# Nanobody variants against an Ig-like domain-containing protein

The target is an Ig-like domain-containing protein from Mandibulata, possibly a single domain of it.

Target sequence: MASILPEFMETVSNKTVPIGREAILSCVVNHLGKHKVAWVKVDTQTILTIHNHVITRNYRITLTHSDHRYWHLHINNVQESDRGYYMCQINTVPMRSVQGYLEVV

Starting nanobody: QVQLVESGGGLVQAGGSLRLSCAASGRTISIYAMGWFRQAPGKERESVAAISSSDGSTHYADSVKGRFTISRDNSKNTVYLQMNSLKPEDTAVYYCAANVYKDYKDLGFFLYWGQGTQVTVSS

Backbone model:
């Protein structure tokens, strides 16, 4: 069998979301296998989720996921403090990642 | 928290050398696995080198083995990347990163990132 390593199917799209609305950032992966996904807010150095668990105590953050492929970070009731870079990481060796920016208006 | 600042990037001819530094503040880096990553335009950010917190063991991407060396100086709270025999394909923004500490450190995720330093290798 050729490669069984995970592959990002797309980058995380940059989003522009008004205060009070919902932002959804999506990480789409093929062949995740035994590896795990994490969402990180880079500029606040905050772990948001590890695999299917929401780690952050920020109650506005939730996660939906399906098929081990789709990993959707939901940021409800967006606030100015949510502005910034969000990175989706896969714990391959070496670690792989994609990131997108949330602009808040 | 941890602040990481890279320096030492620049323009260099193929075959040349550069030494990148990553100065850390806020916390001592002795407790973190540290890594260097790079990203060229339009490409995925990739791991270049990593150094373990526990025994100082190192890991390198195949594309840089034998040419690059990661090291750390805990007394200066600094990580280095010595880059020798540079090639045009090494052109990228280089990022210093530290892994997640404590409960999650064995999972292989990197939480703390610098803002990057540009390395450009001309033919």
């Amino acid at each position: 069998m050729a490669s069984i390593l995970p592959e990002f199917m797309e980058t995380v799209s940059n989003k522009t979301v008004p205060i009070g609305r919902e932002a959804i950032l999506s990480c789409v992966v093929n062949h995740l296998g035994k590896h795990k996904v994490a969402w990180v807010k880079v500029d606040t150095q905050t772990i948001l989720t590890i695999h299917n668990h929401v780690i952050t105590r920020n109650y506005r953050i939730t996660l939906t996921h399906s098929d081990h492929r789709y990993w959707h970070l939901h940021i409800n009731n967006v606030q100015e403090s949510d502005r910034g870079y969000y990175m989706c990481q896969i714990n391959t060796v070496p670690m792989r990642s994609v990131q997108g920016y949330l602009e808040v208006v | 928290q941890v602040q990481l600042v890279e320096s030492g990037g620049g323009l260099v001819q193929a075959g040349g050398s550069l030494r990148l530094s990553c100065a850390a503040s806020g916390r001592t880096i002795s407790i973190y696995a540290m890594g260097w990553f790079r990203q060229a335009p339009g490409k995925e950010r990739e791991s270049v080198a990593a150094i373990s917190s526990s025994d100082g063991s190192t890991h390198y991407a195949d594309s840089v083995k034998g040419r690059f060396t990661i090291s750390r100086d805990n007394s200066k709270n600094t990580v280095y990347l010595q880059m020798n025999s540079l090639k045009p394909e090494d052109t990228a923004v280089y990022y210093c990163a530290a892994n997640v500490y404590k409960d999650y450190k064995d999972l292989g995720f990197f939480l703390y990132w610098g803002q990057g330093t540009q390395v450009t290798v001309s033919s």

All structures and outcomes here are model predictions, not experimental results. Numbering is sequential along each chain, and residues belong to the binder unless marked as the target's.

The starting design, our first running best, lays CDR3 across the target's strands and neighbouring loops. Val100, Tyr104, Leu107 and Leu111 cover a hydrophobic patch formed by target Ile47, Ile50 and Ile55, while Phe109 and Phe110 sit by target Gln89. From the framework, Phe37 and Trp113 meet target Met95, and Ser47 meets target Pro94.

## 1. Gly108Ser and Tyr112Met

In CDR3, Gly108 grazes target Asn91 and Met95, and Tyr112 rests on target Gln45. Incorporating both mutations is predicted to reduce affinity sharply. No reliable pose emerges, so neither can be singled out.

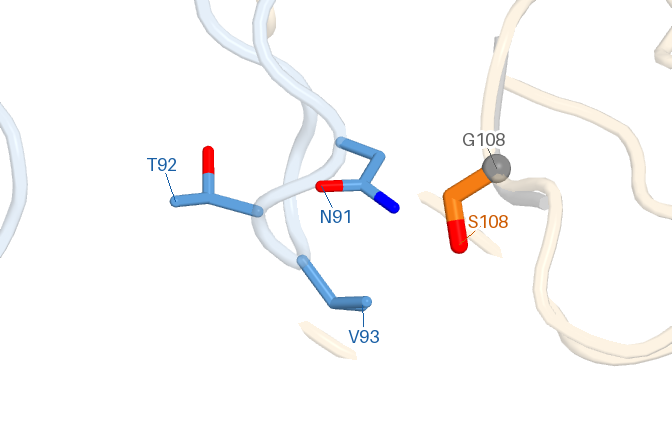
Gly108Ser with target Asn91, Thr92 and Val93, showing the old residue in gray, the new in orange and the target in blue. In every panel, a dashed line is a polar contact in that particular model; the discussion ignores those that don't recur across predictions.

## 2. Leu107Phe and Phe110Glu

Leu107 touches target Ile50 and Phe110 touches target Met95; their backbones hydrogen-bond to target Asn91 and Gln89, respectively. This variant is predicted to be a far weaker binder than the running best. Its placement is uncertain, though a charge beside the target's methionine could be costly.

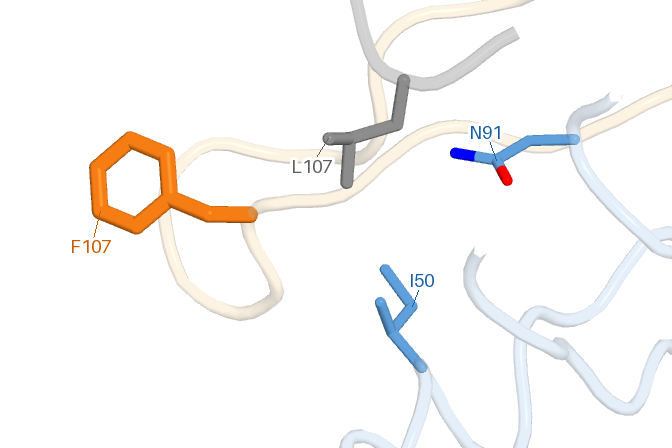
Leu107Phe with target Ile50 and Asn91.

## 3. Phe109Ile and Leu111Glu

Phe109 nestles between two target segments, Lys36 to Ala38 and Gln89 to Asn91. Leu111 lies on target Gln45, Thr46 and Ile47. With both mutations, the binder is expected to hold the target less firmly.

Ile109 reaches only target Ala38, Ile47 and Ile50, and Glu111 loses target Thr46. Lost aromatic packing, the new charge or both may be responsible.

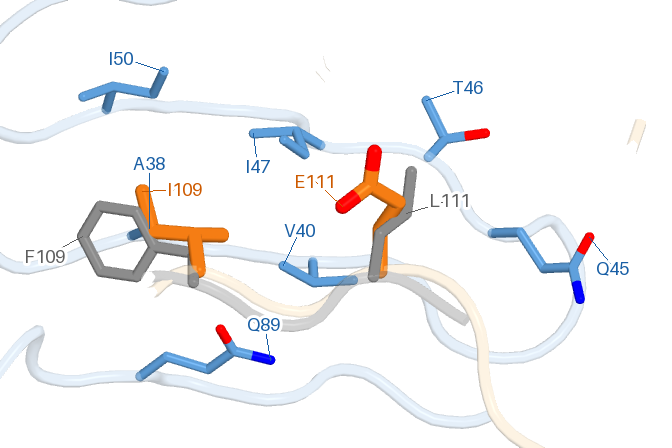
Phe109Ile and Leu111Glu with target Ala38, Gln45 and Ile47.

## 4. Phe109Ile and Leu111Gln

The same two packing residues change, now with a neutral amide at 111. Under this pair, computed binding is worse.

Gln111 gains a hydrogen bond to the backbone of target Gln45, but Ile109 keeps only target Ala38, and Leu107 loses its contacts. The new bond apparently cannot offset these losses.

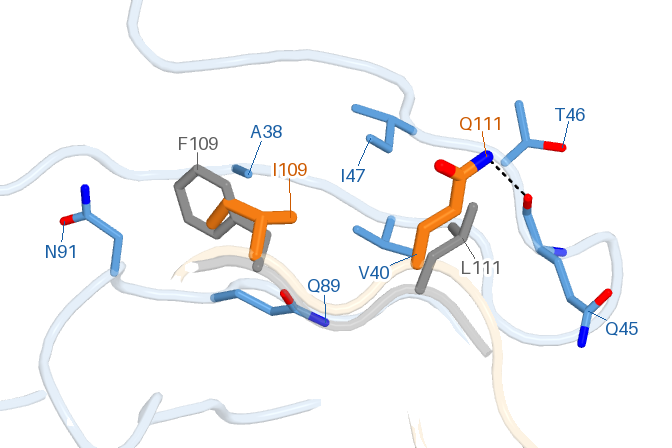
Phe109Ile and Leu111Gln with target Ala38, Gln45 and Gln89.

## 5. Leu107Phe and Leu111Gln

Leu107 contacts target Ile50 and Asn91, while Leu111 spans target Gln45 to Ile47. The predicted effect of replacing both is favorable for binding, and this variant becomes the running best.

Phe107 moves to target Val93, and Gln111 bonds to the backbone of target Gln45 while staying against target Ile47. Arg45 and His59 gain packing on target Met87 and Pro94, respectively. Glutamine may suit this strand by combining packing with a hydrogen bond, but its contribution is not isolated.

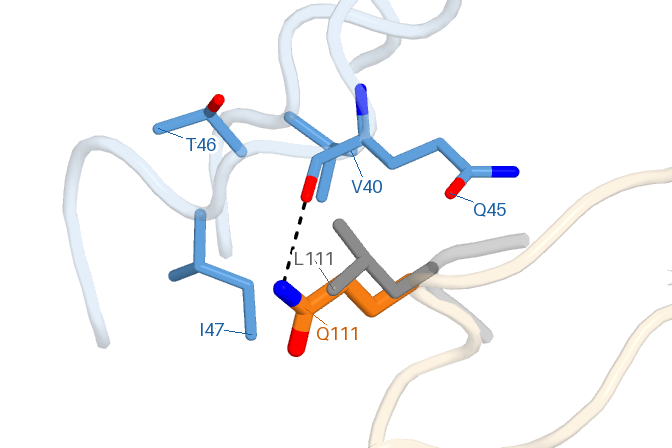
Leu111Gln with target Gln45, Thr46 and Ile47.

## 6. Tyr104Glu and Gly108Phe

Tyr104 now has no stable contact, and Gly108 skims target Asn91 and Met95. Predicted binding after these mutations is greatly reduced.

Glu104 makes no steady contact and Phe108 adds little, while His59 loses target Pro94 and Trp113 loses target Val42. Bulk at 108 may disturb how the loop sits.

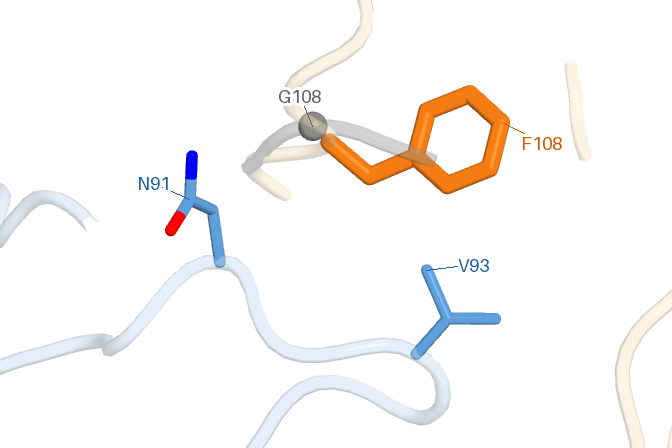
Gly108Phe with target Asn91 and Val93.

## 7. His59Val and Phe110Leu

His59, in CDR2, leans on target Pro94, and Phe110 contacts target Gln89 and Met95. Incorporating these smaller residues is expected to reduce affinity severely. There is no dependable pose to explain why.

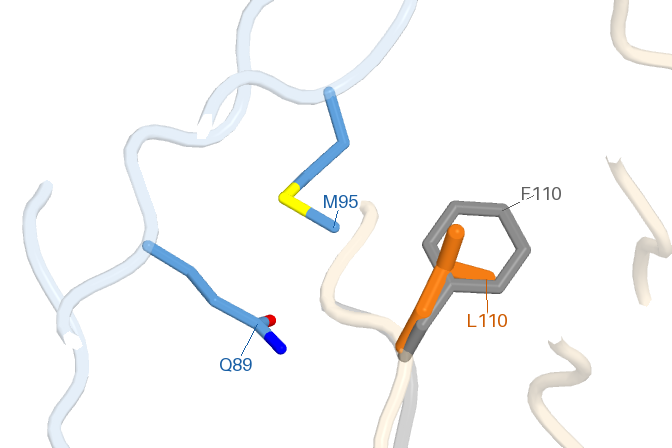
Phe110Leu with target Gln89 and Met95.

## 8. Gly108Arg and Gln111Glu

Gly108 lies near target Asn91, and Gln111 bonds to the backbone of target Gln45. The variant is modelled as a much weaker binder than the running best, with no settled pose. Arginine may crowd the loop, and glutamate lacks the amide's hydrogen-bond donor.

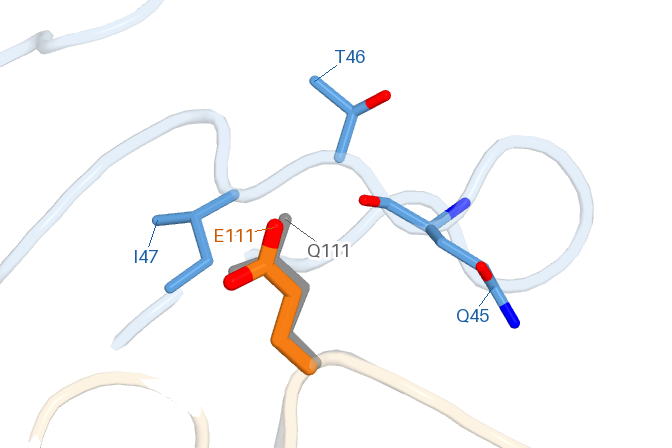
Gln111Glu with target Gln45, Thr46 and Ile47.

## 9. Gly108Arg and Phe110Thr

Gly108 brushes target Met95, against which Phe110 packs. With both replaced, the binder is predicted to hold the target far less firmly. The pose is unresolved, and either mutation could be the cause.

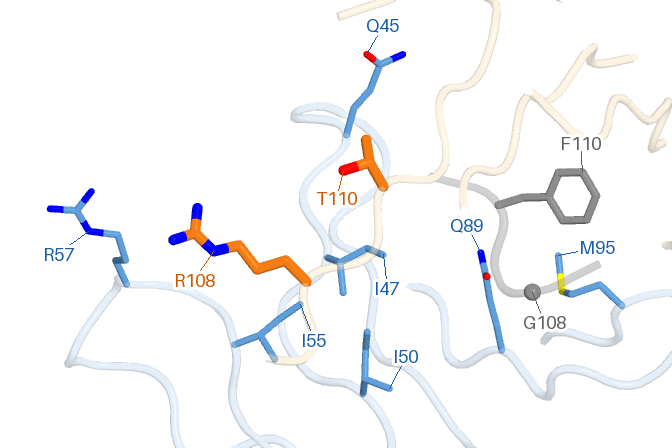
Gly108Arg and Phe110Thr with target Ile50, Gln89 and Met95.

## 10. Phe110Ala

Phe110 packs against target Met95 and bonds through its backbone to target Gln89. Under this single mutation, predicted binding is much worse, and no trustworthy pose remains. In this design, removing the ring may leave a gap that nothing nearby fills.

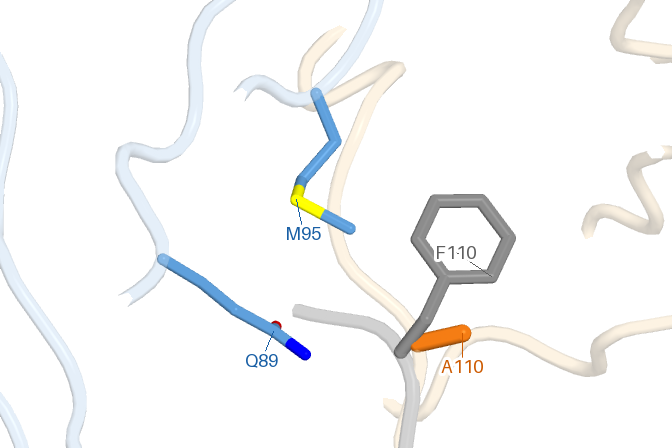
Phe110Ala with target Gln89 and Met95.

## 11. Gly108Thr and Tyr112Lys

Gly108 lightly contacts target Asn91 and Met95, and Tyr112 covers target Gln45. The computed effect is strongly unfavorable for binding. Without a reliable pose, a need for glycine's backbone freedom is plausible but inseparable from the loss of tyrosine.

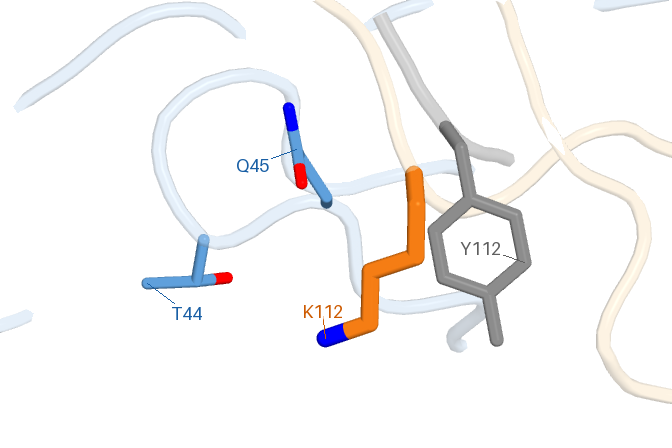
Tyr112Lys with target Thr44 and Gln45.

## 12. Asp106Gly

Asp106, in CDR3, only just reaches target Asn91. Predicted binding after this mutation is improved, and Gly106 joins the running best.

Glycine makes no steady contact, but His59 gains a hydrogen bond to the backbone of target Val93. The benefit is probably indirect, through a freer loop or the removal of a little-used charge.

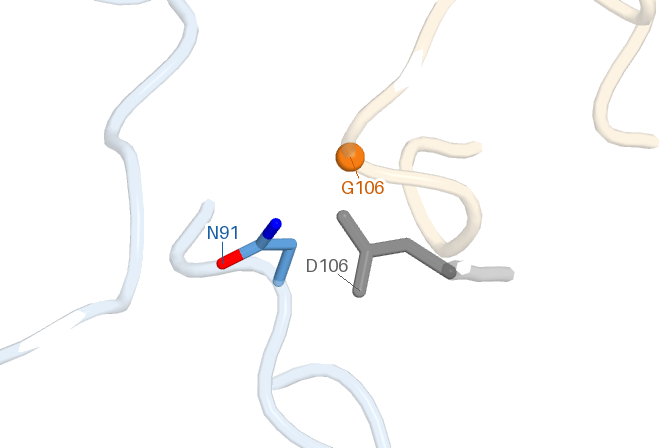
Asp106Gly with target Asn91.

## 13. Phe109Ile

Phe109 still bridges the target segments around Ala38 and Ile90. With isoleucine there, the binder is expected to hold the target much less firmly.

Ile109 touches target Ala38, Ile47 and Ile50 but leaves target Gln89 to Asn91, and His59 loses its new bond. Hydrophobicity alone seems insufficient; the flat ring's shape likely matters.

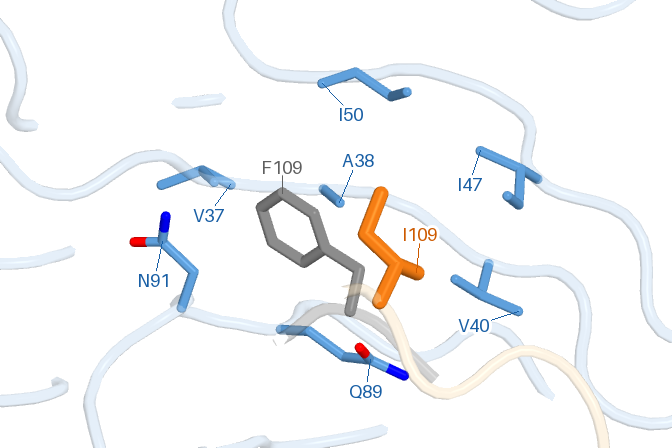
Phe109Ile with target Ala38, Ile47, Ile50 and Gln89.

## 14. Asn99Gln and Phe110Ala

Asn99, in CDR3, has no steady contact, while Phe110 engages target Gln89 and Met95. Under this pair, predicted binding is far better, and both mutations enter the running best.

Ala110 keeps both contacts, Gln99 grazes target Met95, and Phe109 adds target Ile50. His59 loses its bond to target Val93 and its packing on target Pro94, and Gln111 loses packing on target Gln45.

Phe110Ala alone fares badly in variant 10, so context matters. The longer Gln99 may fill space vacated by the ring, although Gly106 is also new since then.

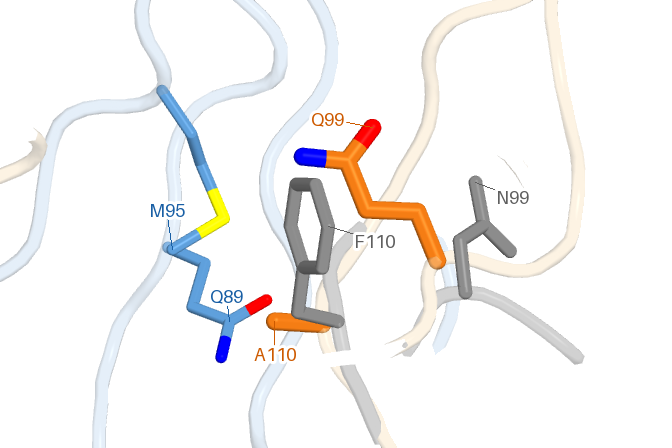
Asn99Gln and Phe110Ala with target Gln89 and Met95.

## 15. Phe109Trp

Phe109 now touches target Ile50 as well as both flanking segments. The predicted effect of tryptophan is highly unfavorable for binding. No clear pose forms, perhaps because the larger ring overfills the site.

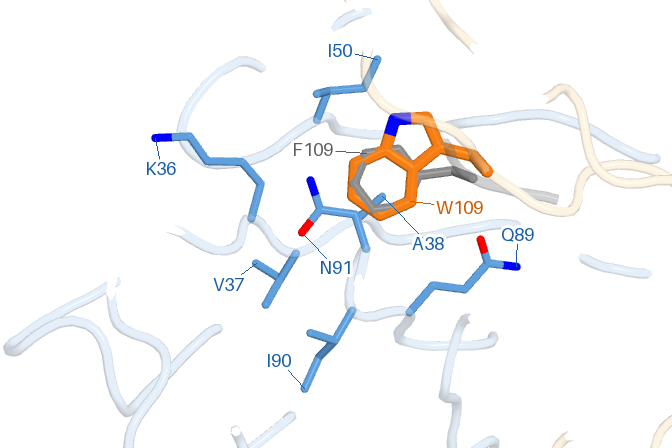
Phe109Trp with target Lys36, Ala38, Ile50 and Gln89.

## 16. Tyr101Phe

In the running best, Tyr101 of CDR3 covers target Ile47, Ile50 and Ile55. Computed binding after removal of its hydroxyl is sharply reduced.

Phe101 has no lasting contact, and Tyr112 loses target Gln45. The hydroxyl may help position the ring, but the contacts do not show how.

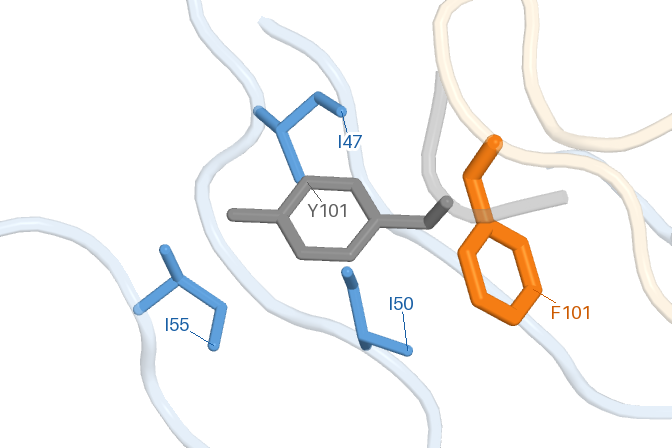
Tyr101Phe with target Ile47, Ile50 and Ile55.

## 17. Val100Arg and Ala110Glu

Val100 now only skims target Ile47, and Ala110 contacts target Gln89 and Met95. Incorporating both mutations is predicted to reduce affinity greatly. The pose is uncertain, but each would put a charge beside a nonpolar surface, where shedding water is costly.

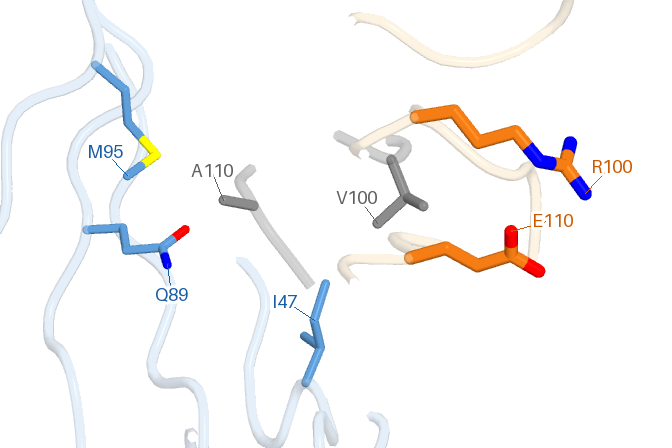
Val100Arg and Ala110Glu with target Ile47, Gln89 and Met95.

## 18. Gly108Pro and Phe109Val

Gly108 borders target Asn91 and Met95, and Phe109 fills its site beside target Ala38. This variant is computed to be a far weaker binder than the running best and cannot be placed reliably. Proline may distort the loop, and valine is probably too short to replace the ring.

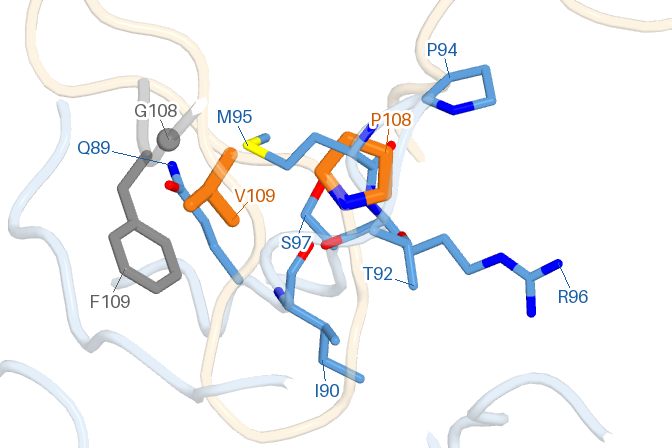
Gly108Pro and Phe109Val with target Gln89, Ile90 and Met95.

## 19. Tyr101Pro and Phe109Ile

Tyr101 covers the target's isoleucine patch, sharing target Ile50 with Phe109. With both rings replaced, the binder is predicted to hold the target far less firmly.

The pose shifts, Pro101 makes no stable contact, and Ile109 reaches only target Ala38, Ile47 and Ile50. Ala110 loses target Met95, and framework Glu44 loses a hydrogen bond to the backbone of target Gln99. The rings may together set the binder's orientation.

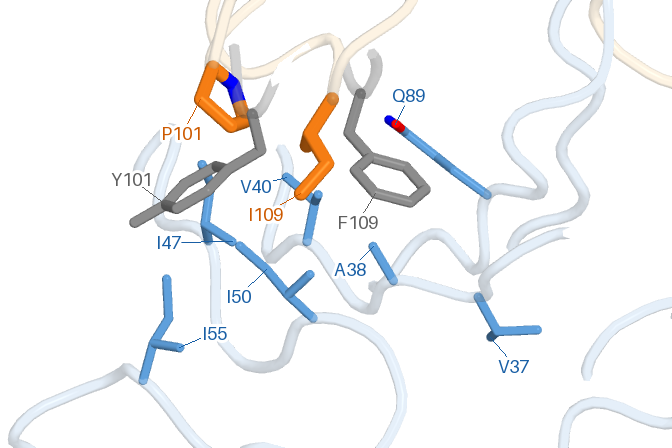
Tyr101Pro and Phe109Ile with target Ala38, Ile47, Ile50 and Ile55.

## The final design and what the target wants

The overall best is variant 14, which carries Asn99Gln, Asp106Gly, Leu107Phe, Phe110Ala and Leu111Gln. It is predicted to bind far better than the start, with a confidently modelled interface.

Final sequence: QVQLVESGGGLVQAGGSLRLSCAASGRTISIYAMGWFRQAPGKERESVAAISSSDGSTHYADSVKGRFTISRDNSKNTVYLQMNSLKPEDTAVYYCAAQVYKDYKGFGFAQYWGQGTQVTVSS

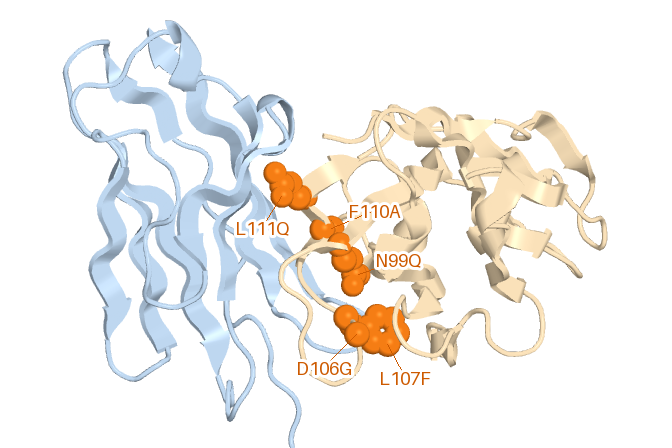
The final complex, with the target in pale blue, the binder in pale orange and the mutated side chains as orange spheres.

The predictions favor two aromatic anchors: phenylalanine at 109, between the target segments around Ala38 and Ile90, and tyrosine at 101, over target Ile47, Ile50 and Ile55. They also favor, as a pair, Phe107 on target Val93 and a neutral amide at 111 bonding to the backbone of target Gln45. Position 110 supplies a backbone bond to target Gln89 and packing on target Met95, with alanine favored only alongside Gln99 and Gly106. Framework Phe37, Glu44, Ser47 and Trp113 extend the interface.

The predictions disfavor aliphatic or larger residues at 109 and loss of the hydroxyl at 101. They also argue against replacing Gly108 or placing charges at 100, 110 or 111, although those changes are only tested alongside a second mutation.